A protein surface that mixes exposed backbone, oily side chains and charged groups poses an awkward chemical problem: a binder must displace water from it and make up for the hydrogen bonds that water supplied. The site considered here belongs to an M48 family metallopeptidase from Sulfolobaceae. All structures and binding effects below are computed predictions, not laboratory measurements.

The target sequence, possibly one domain of the protein, is: MPTLDTPHSILNEVIRDVLKRWGKSTRAEVQLMPFNPSILGFVRAGQETIYVNTVPLSGVNHDNLGQYLYVVILHEYLHLLGVADEREVRRMTLEIVDEKFGESSFAHNLSLNLADPRDVMLMNSWKNGRPHTYM

The starting design, a 70-residue minibinder, is: SMSLKELLEKVKKTKDRKEQLAFADRFFDKFVSVYKSNGLSFSEEERRLFNQYLEFMAKHLPDQELFLRN

Folding the sequences together gives this model.
């Protein structure tokens, strides 16, 4: 666990970093709760809350909790900003993570290993059906 | 009021998209409410229903929830 970092403080950091890099922001909240361990987090269309799964979180090494939360929250925050294409979210995540933590970081490695491209293809309709969520 | 199980059945069976999404919203809101009322915990049955909900939404309504999968 980050010693004094909370999911909220990490969300604020994500918001600031994205605003600095891409000039975009949206209102967001974060809530932890348990669900299917194959899912690290999710967002719902038309809502502002990023849900972070406590089940896989409980297995994350203490020293890596901050970077784990950063990657998960950033990924879903980009969805809230209107980036529906999982490949694009991964690319954007790597850009910011590598600048912030370095290319040898836990966050970099996590970002490379997330999201099955097949699942992204099944969800591409989000990108095309959400006109108010353009980046 | 409808139980989580009853709401999930309505989500699965309702053909009208607008009405179906309303049931999905009601299921989700009730689930979160139950979670908060139970001191941030779920029974095994409640967790099972939520997992079924998430799988249904991913398969049949993929534009409504975007998941980060491991």
């Amino acid at each position: 666990m980050p010693t004094l970092d909370t999911p909220h403080s990490i969300l604020n950091e994500v918001i600031r970093d994205v605003l600095k890099r891409w000039g975009k922001s949206t209102r967001a909240e974060v809530q932890l709760m348990p669900f299917n361990p194959s899912i690290l987090g999710f967002v719902r269309a038309g809502q502002e809350t990023i849900y972070v799964n406590t089940v896989p979180l409980s297995g994350v090494n203490h020293d890596n909790l901050g970077q784990y939360l950063y990657v998960v929250i950033l990924h879903e925050y980009l969805h809230l900003l209107g980036v529906a294409d999982e490949r694009e979210v991964r690319r954007m995540t790597l850009e910011i993570v590598d600048e912030k933590f370095g290319e040898s970081s836990f966050a970099h490695n996590l970002s490379l290993n997330l999201a099955d491209p097949r699942d992204v293809m099944l969800m591409n309709s989000w990108k095309n059906g959400r006109p108010h969520t353009y980046m | 009021s409808m139980s989580l199980k009853e709401l999930l059945e309505k989500v699965k069976k309702t053909k009208d998209r607008k009405e179906q999404l309303a049931f999905a919203d009601r299921f989700f809101d009730k689930f979160v409410s139950v979670y908060k009322s139970n001191g941030l915990s779920f029974s095994e049955e409640e967790r099972r229903l939520f997992n079924q909900y998430l799988e249904f939404m991913a398969k049949h309504l993929p534009d409504q929830e975007l998941f980060l999968r491991n």

The binder meets the target mainly through its second and third helices and a strand near its C-terminus. Each mutant is made from the running best and compared with it.

On the binder's strand, L66 pairs its backbone with target V43 and rests against H79, while F67 covers target I39 and F42. What do L66K and F67I do together?

They are expected to enhance affinity, and both are carried forward. K66 keeps the old contacts, adds packing against target V43 and hydrogen-bonds to the backbone of target A84; I67 touches target I39. Lysine's long stem and polar tip may suit this spot, though neither substitution is tested alone.

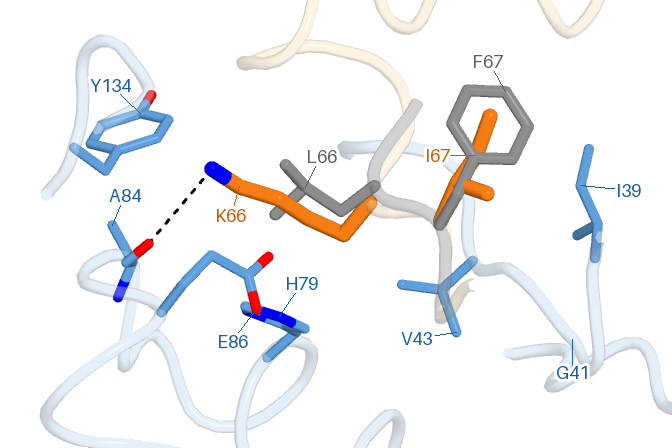
L66K and F67I, with old side chains gray and new ones orange, near target I39, V43, H79 and A84 in blue. Dashes in these pictures mark polar contacts in a single prediction; the description keeps to bonds found in a majority of the models.

Binder F28, on the second helix, lies against target F42, R44 and Y51, and binder loop residue Q64 shares a backbone hydrogen bond with target A45. How does F28E with Q64I fare?

The pair is predicted to be very harmful. No reliable bound arrangement emerges, so new contacts cannot be read. A carboxylate may be costly beside the target's aromatic rings, but either substitution could be responsible.

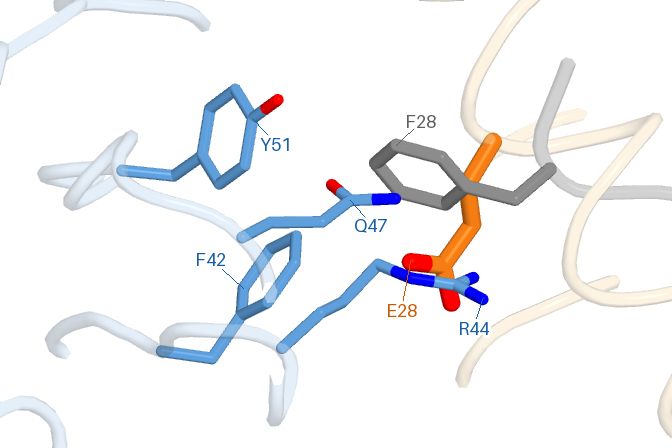
F28E beside target F42, R44, Q47 and Y51.

Binder L68 sits among target L40, V72, H75 and L114, its backbone bonded to target L40, G41 and E76. Binder A58, on the third helix, has no lasting target contact. What follows from A58G and L68F?

Affinity is expected to fall. F68 retains leucine's contacts and also reaches target V71, while G58 stays clear of the target. The ring may crowd the pocket, or glycine may loosen the helix.

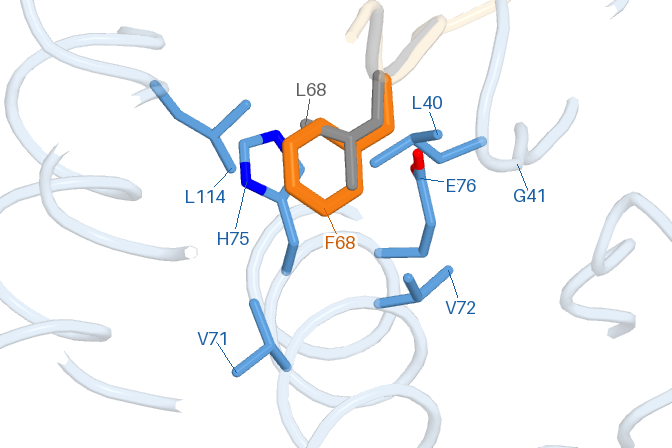
L68F among target L40, V71, V72, H75 and L114.

Binder D63, in the loop before the strand, only grazes target A45. Does D63L matter?

It does: the substitution is predicted to be severely harmful, and the mutant cannot be placed on the target with confidence. So faint a contact does not explain this. Aspartate often stabilizes turns, and might help position the strand.

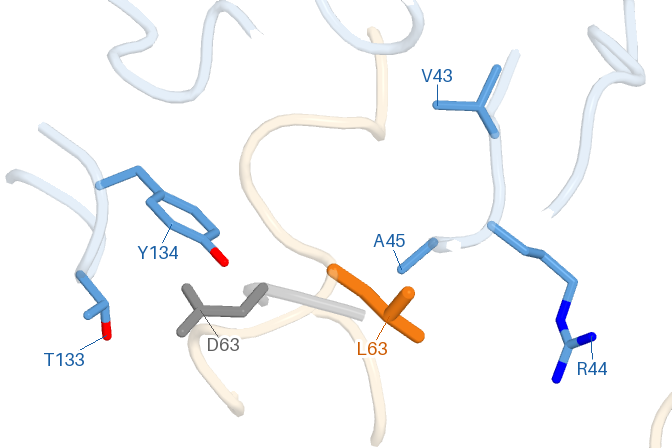
D63L, overlaid on the earlier design's pose, near target R44, A45 and Y134.

Next door, binder Q64 holds target A45 backbone to backbone. What is the effect of Q64W?

A large loss of affinity is expected, with no dependable model of the complex. Tryptophan offers the same backbone groups, so the trouble may lie in fitting a bulky, hydrophobic side chain into this loop.

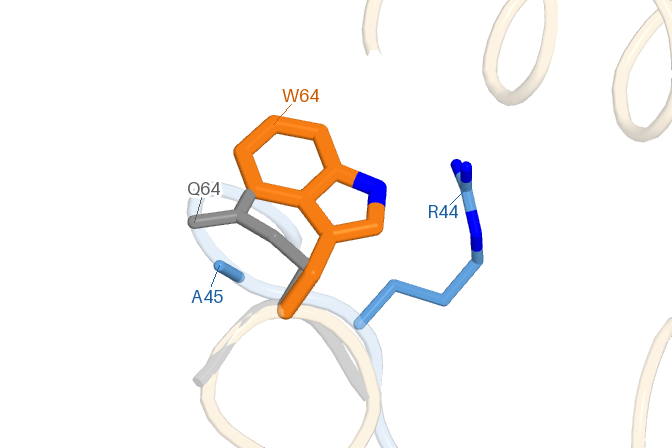
Q64W near target R44 and A45.

What happens when F28G removes the binder ring that lies against target F42, R44 and Y51?

This single substitution is predicted to be highly harmful, leaving the binding geometry uncertain. Glycine has no side chain to reach those residues and tends to destabilize helices, and both effects could contribute.

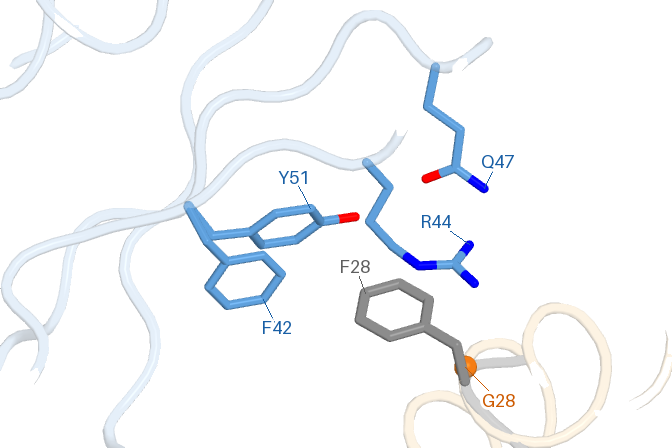
F28G, superimposed on the earlier design's pose, with target F42, R44 and Y51.

Binder E65, on the strand, leans on target R44 and forms a salt bridge with it. How does E65I compare?

It is predicted to be helpful and joins the running best. I65 packs against target F42 instead; binder Y53 also loses its hydrogen bond to target R44, and binder K66 its packing with target V43. Isoleucine's preference for strands and its nonpolar contact plausibly outweigh a salt bridge that must compete with water.

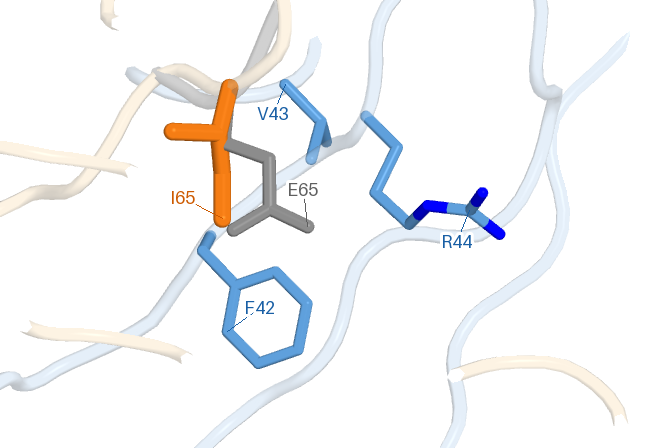
E65I with target F42, V43 and R44.

Binder Y35, on the second helix, bonds to the backbone of target L32 and covers M33 and P34. Binder L54, on the third, meets target F35, I39 and F42. What comes of Y35Q with L54V?

Together they are expected to reduce affinity sharply. Q35 makes no persistent contact, and V54 reaches only target I39. Both smaller side chains probably leave hydrophobic surface uncovered.

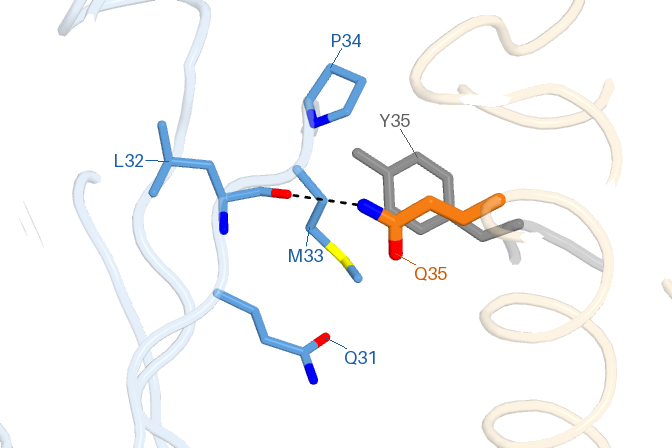
Y35Q alongside target Q31, L32, M33 and P34.

Binder F50, on the third helix, contacts target M33, F35 and F42, and binder I65 touches that same F42. What if F50M is combined with I65E?

The predicted harm is large. M50 retains only target F35, although E65 restores the salt bridge to target R44 and some neighboring contacts return. Undoing a helpful substitution likely explains part of the loss, and methionine's poorer coverage may add to it.

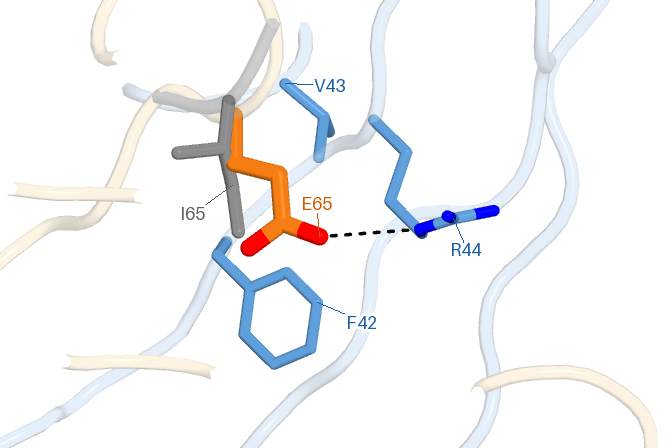
I65E with target F42, V43 and R44.

Binder F50 and L54 share target F35 and F42, with the former also touching target M33 and the latter I39. Does moving the aromatic ring, through F50L and L54Y, change anything?

Modelled affinity drops steeply. L50 touches only target F35, Y54 keeps the partners leucine had, and binder N51 loses its hydrogen bond to the backbone of target N36. This suggests that the placement of bulk matters as well as its hydrophobicity.

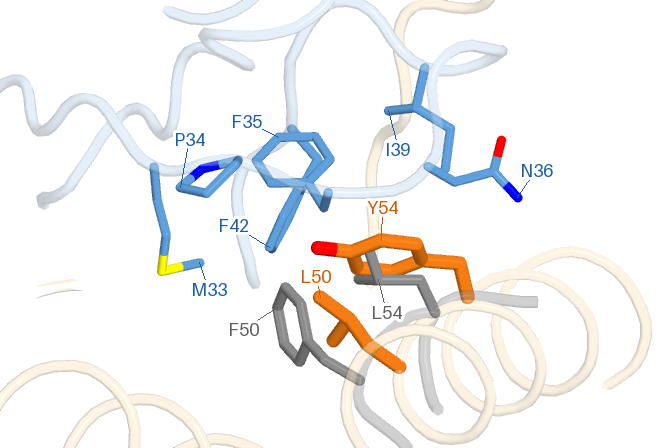
F50L and L54Y facing target M33, F35, I39 and F42.

Binder Y35 engages target L32, M33 and P34, while binder R47, on the third helix, merely brushes that proline. How do Y35R and R47M perform?

The combination is predicted to be helpful, and this mutant becomes the running best. R35 keeps the hydrogen bond to target L32's backbone and adds one to Q31, while M47 settles against target P34 and F35. The pair may match polar and nonpolar groups more closely to this stretch of the target.

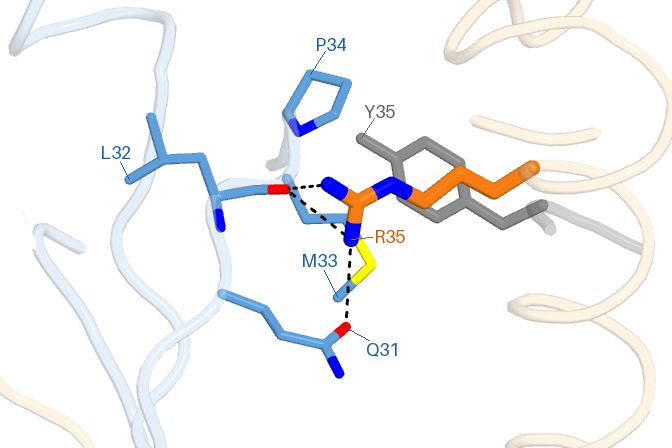
Y35R alongside target Q31, L32, M33 and P34.

With binder R35 bonded to target Q31 and L32, and binder L68 nestled among target L40, V72, H75 and L114, what do R35F and L68F bring?

They are expected to reduce affinity. Binder F35 trades the hydrogen bonds for packing against target M33 and P34, and F68 again adds target V71. Both mutants carrying L68F fall behind, hinting that the pocket prefers leucine, though each has a second substitution.

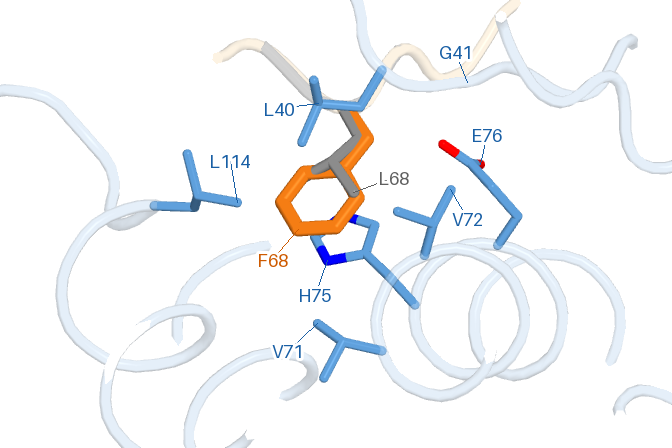
L68F surrounded by target L40, V71, V72, H75 and L114.

Binder F28 here touches target M33, F42, R44 and Y51, and binder M47 touches target P34 and F35. Where do F28V and M47Q lead?

They lead to much weaker predicted binding. V28 keeps only target R44, binder Q47 finds no stable partner, and the binder shifts, separating its L54 from target I39. Valine may be too short for its site, and glutamine too polar for the proline and phenylalanine rings.

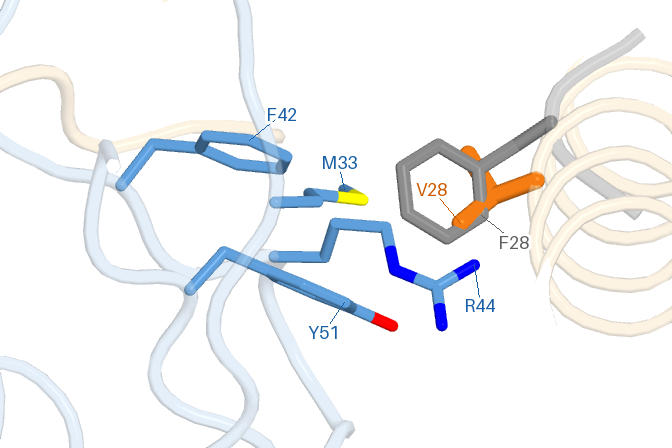
F28V beside target M33, F42, R44 and Y51.

Binder F31, on the second helix, contacts target M33, while binder M47 lies on target P34 and F35. What is the result of F31I with M47Y?

Affinity is expected to rise, and both substitutions are kept. I31 has no consistent target contact, but Y47 preserves methionine's packing and hydrogen-bonds to the backbone of target F35. Tyrosine's ring and hydroxyl offer a plausible reason, although I31 could contribute within the binder.

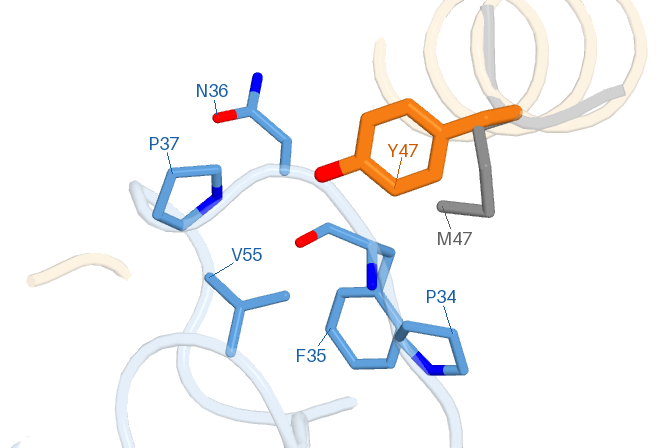
M47Y near target P34, F35 and N36.

Binder Y47 now grips target P34 and F35, and binder L54 still meets target F35, I39 and F42. How does Y47M with L54F turn out?

This mutant is predicted to bind far less well. M47 only packs against target F35. F54 keeps leucine's partners, but binder F50 loses target F42, and binder R35 its bond to target L32. Beyond the cost of removing tyrosine, a ring at binder position 54 may displace its neighbors.

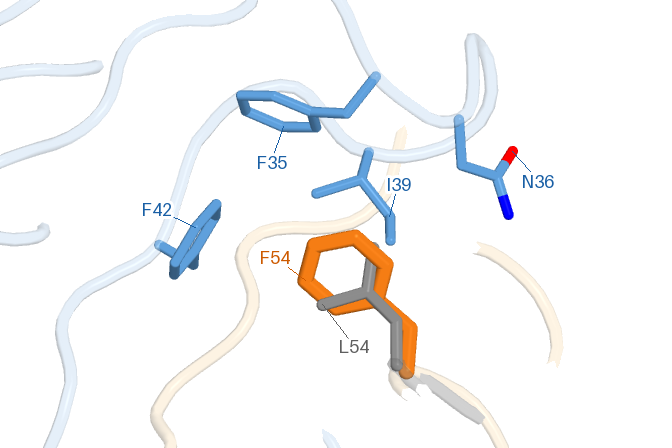
L54F, with the old binder overlaid on the new pose, near target F35, I39 and F42.

Binder N51, on the third helix, touches target N36 and bonds to its backbone, and binder I65 rests on target F42. What do the larger side chains of N51W and I65F do?

They are predicted to be strongly harmful. W51 contacts target N36 and P37, now bonding to N36 through its own backbone, and F65 spans target F42 and R44. Despite gains elsewhere, binder Y47 loses its packing and hydrogen bond with target F35. The added bulk may disturb the fit along this target loop.

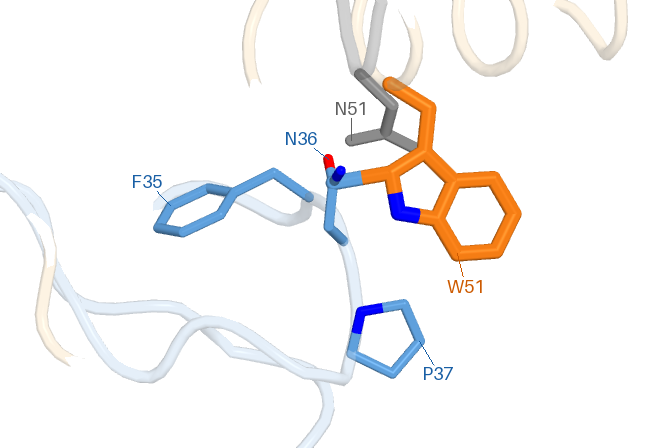
N51W against target F35, N36 and P37.

Binder F28 continues to lie against target F42, R44 and Y51. What does F28Q do?

It is predicted to be harmless, with about the same affinity, and the running best keeps phenylalanine. Q28 packs against target R44 and hydrogen-bonds to it and to target Q47; binder Y53, M57 and Q64 also gain contacts with that arginine. Polar interactions apparently compensate for the ring, so this position need not be aromatic.

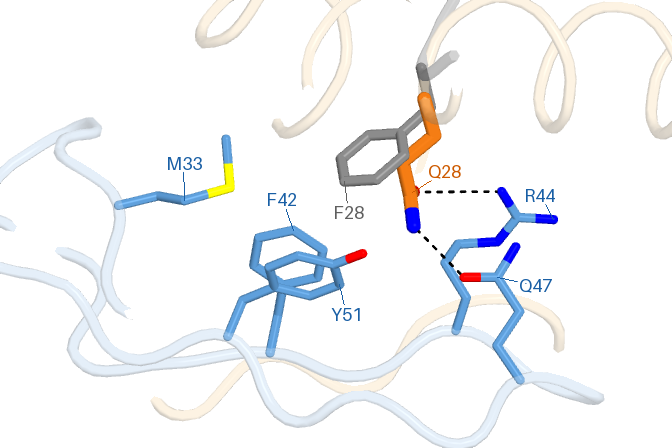
F28Q beside target F42, R44, Q47 and Y51.

Binder Y53, on the third helix, scarcely reaches target R44, which binder F28 contacts along with target F42 and Y51. What about F28W with Y53E?

The pair is expected to reduce affinity. W28 adds target M33 and E53 forms a salt bridge to target R44, but binder D25 loses its own bridge to that residue. The carboxylates may compete for the arginine, or tryptophan may fit less comfortably.

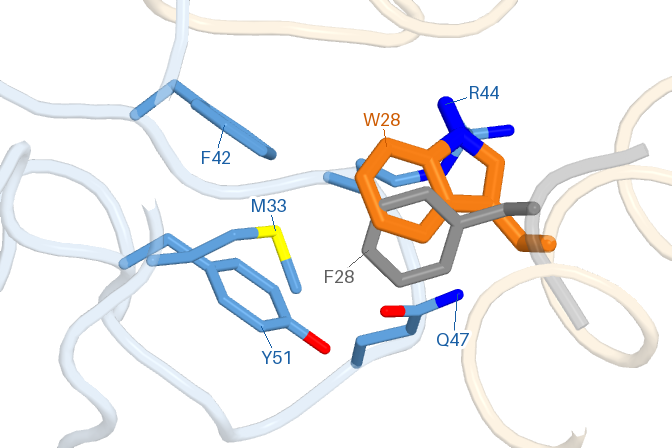
F28W beside target M33, F42, R44 and Y51.

On the binder's strand, K66 contacts target V43 and H79, while R69 skims target S38, I39, L40 and L114. How do K66F and R69F affect binding?

Predicted affinity is essentially unchanged, and neither is adopted. F66 keeps the backbone pairing and adds target A45, F69 meets target I39, M123 and W126, and binder E55 also reaches that tryptophan. The broader contacts do not explain why there is no gain.

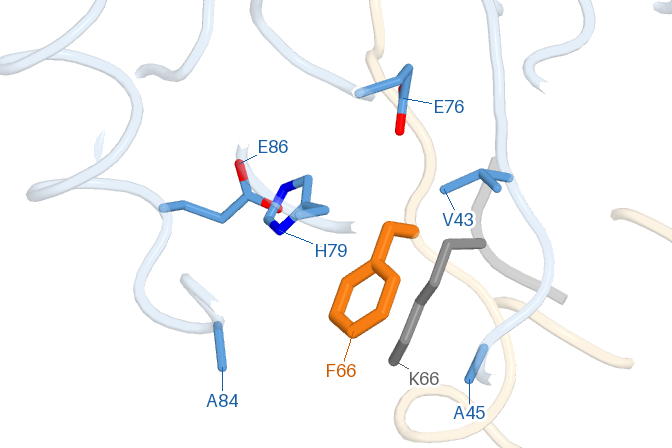
K66F near target V43, A45, H79 and A84.

The best design overall carries F31I, Y35R, R47Y, E65I, L66K and F67I. It is predicted to bind far better than the start, through a confidently modelled interface.

Its sequence is: SMSLKELLEKVKKTKDRKEQLAFADRFFDKIVSVRKSNGLSFSEEEYRLFNQYLEFMAKHLPDQIKILRN

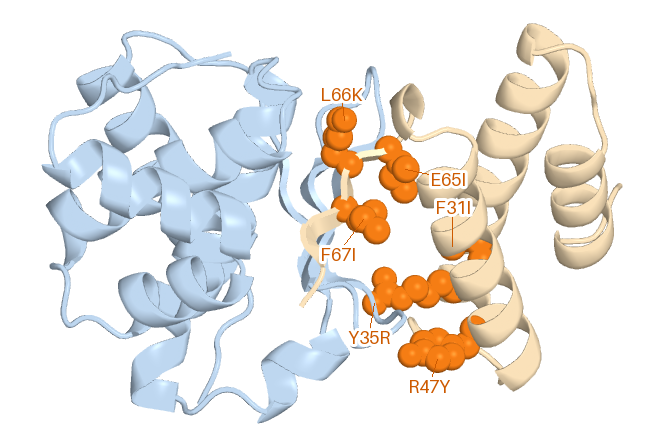
The final complex, with the target pale blue, the binder pale orange and side chains that differ from the start as orange spheres.

The predictions favor a binder whose residues 64 to 70 pair backbone to backbone with target S38, L40, G41, V43 and A45. Along this binder segment they favor isoleucine at 65 and 67 over target F42 and I39, and leucine at 68 in the pocket by target V72 and H75. Position 66 accepts lysine or, alongside R69F, phenylalanine. Large hydrophobic replacements for the binder's loop residues D63 and Q64 are disfavored.

On the binder's helices, the favored arrangement sets F50 and L54 on the hydrophobic patch around target F35 and F42, with binder R35, Y47 and N51 hydrogen-bonding to nearby target backbone. Binder D25 pairs with target R44, and binder position 28 suits either phenylalanine's packing or glutamine's hydrogen bonds. The predictions argue against a short side chain at 28, loss of the ring at 50, valine at 54, and rings at 51, 54 or 68, though most of that evidence comes from paired substitutions. Throughout, they favor well-fitted side chains over simply adding contacts or salt bridges.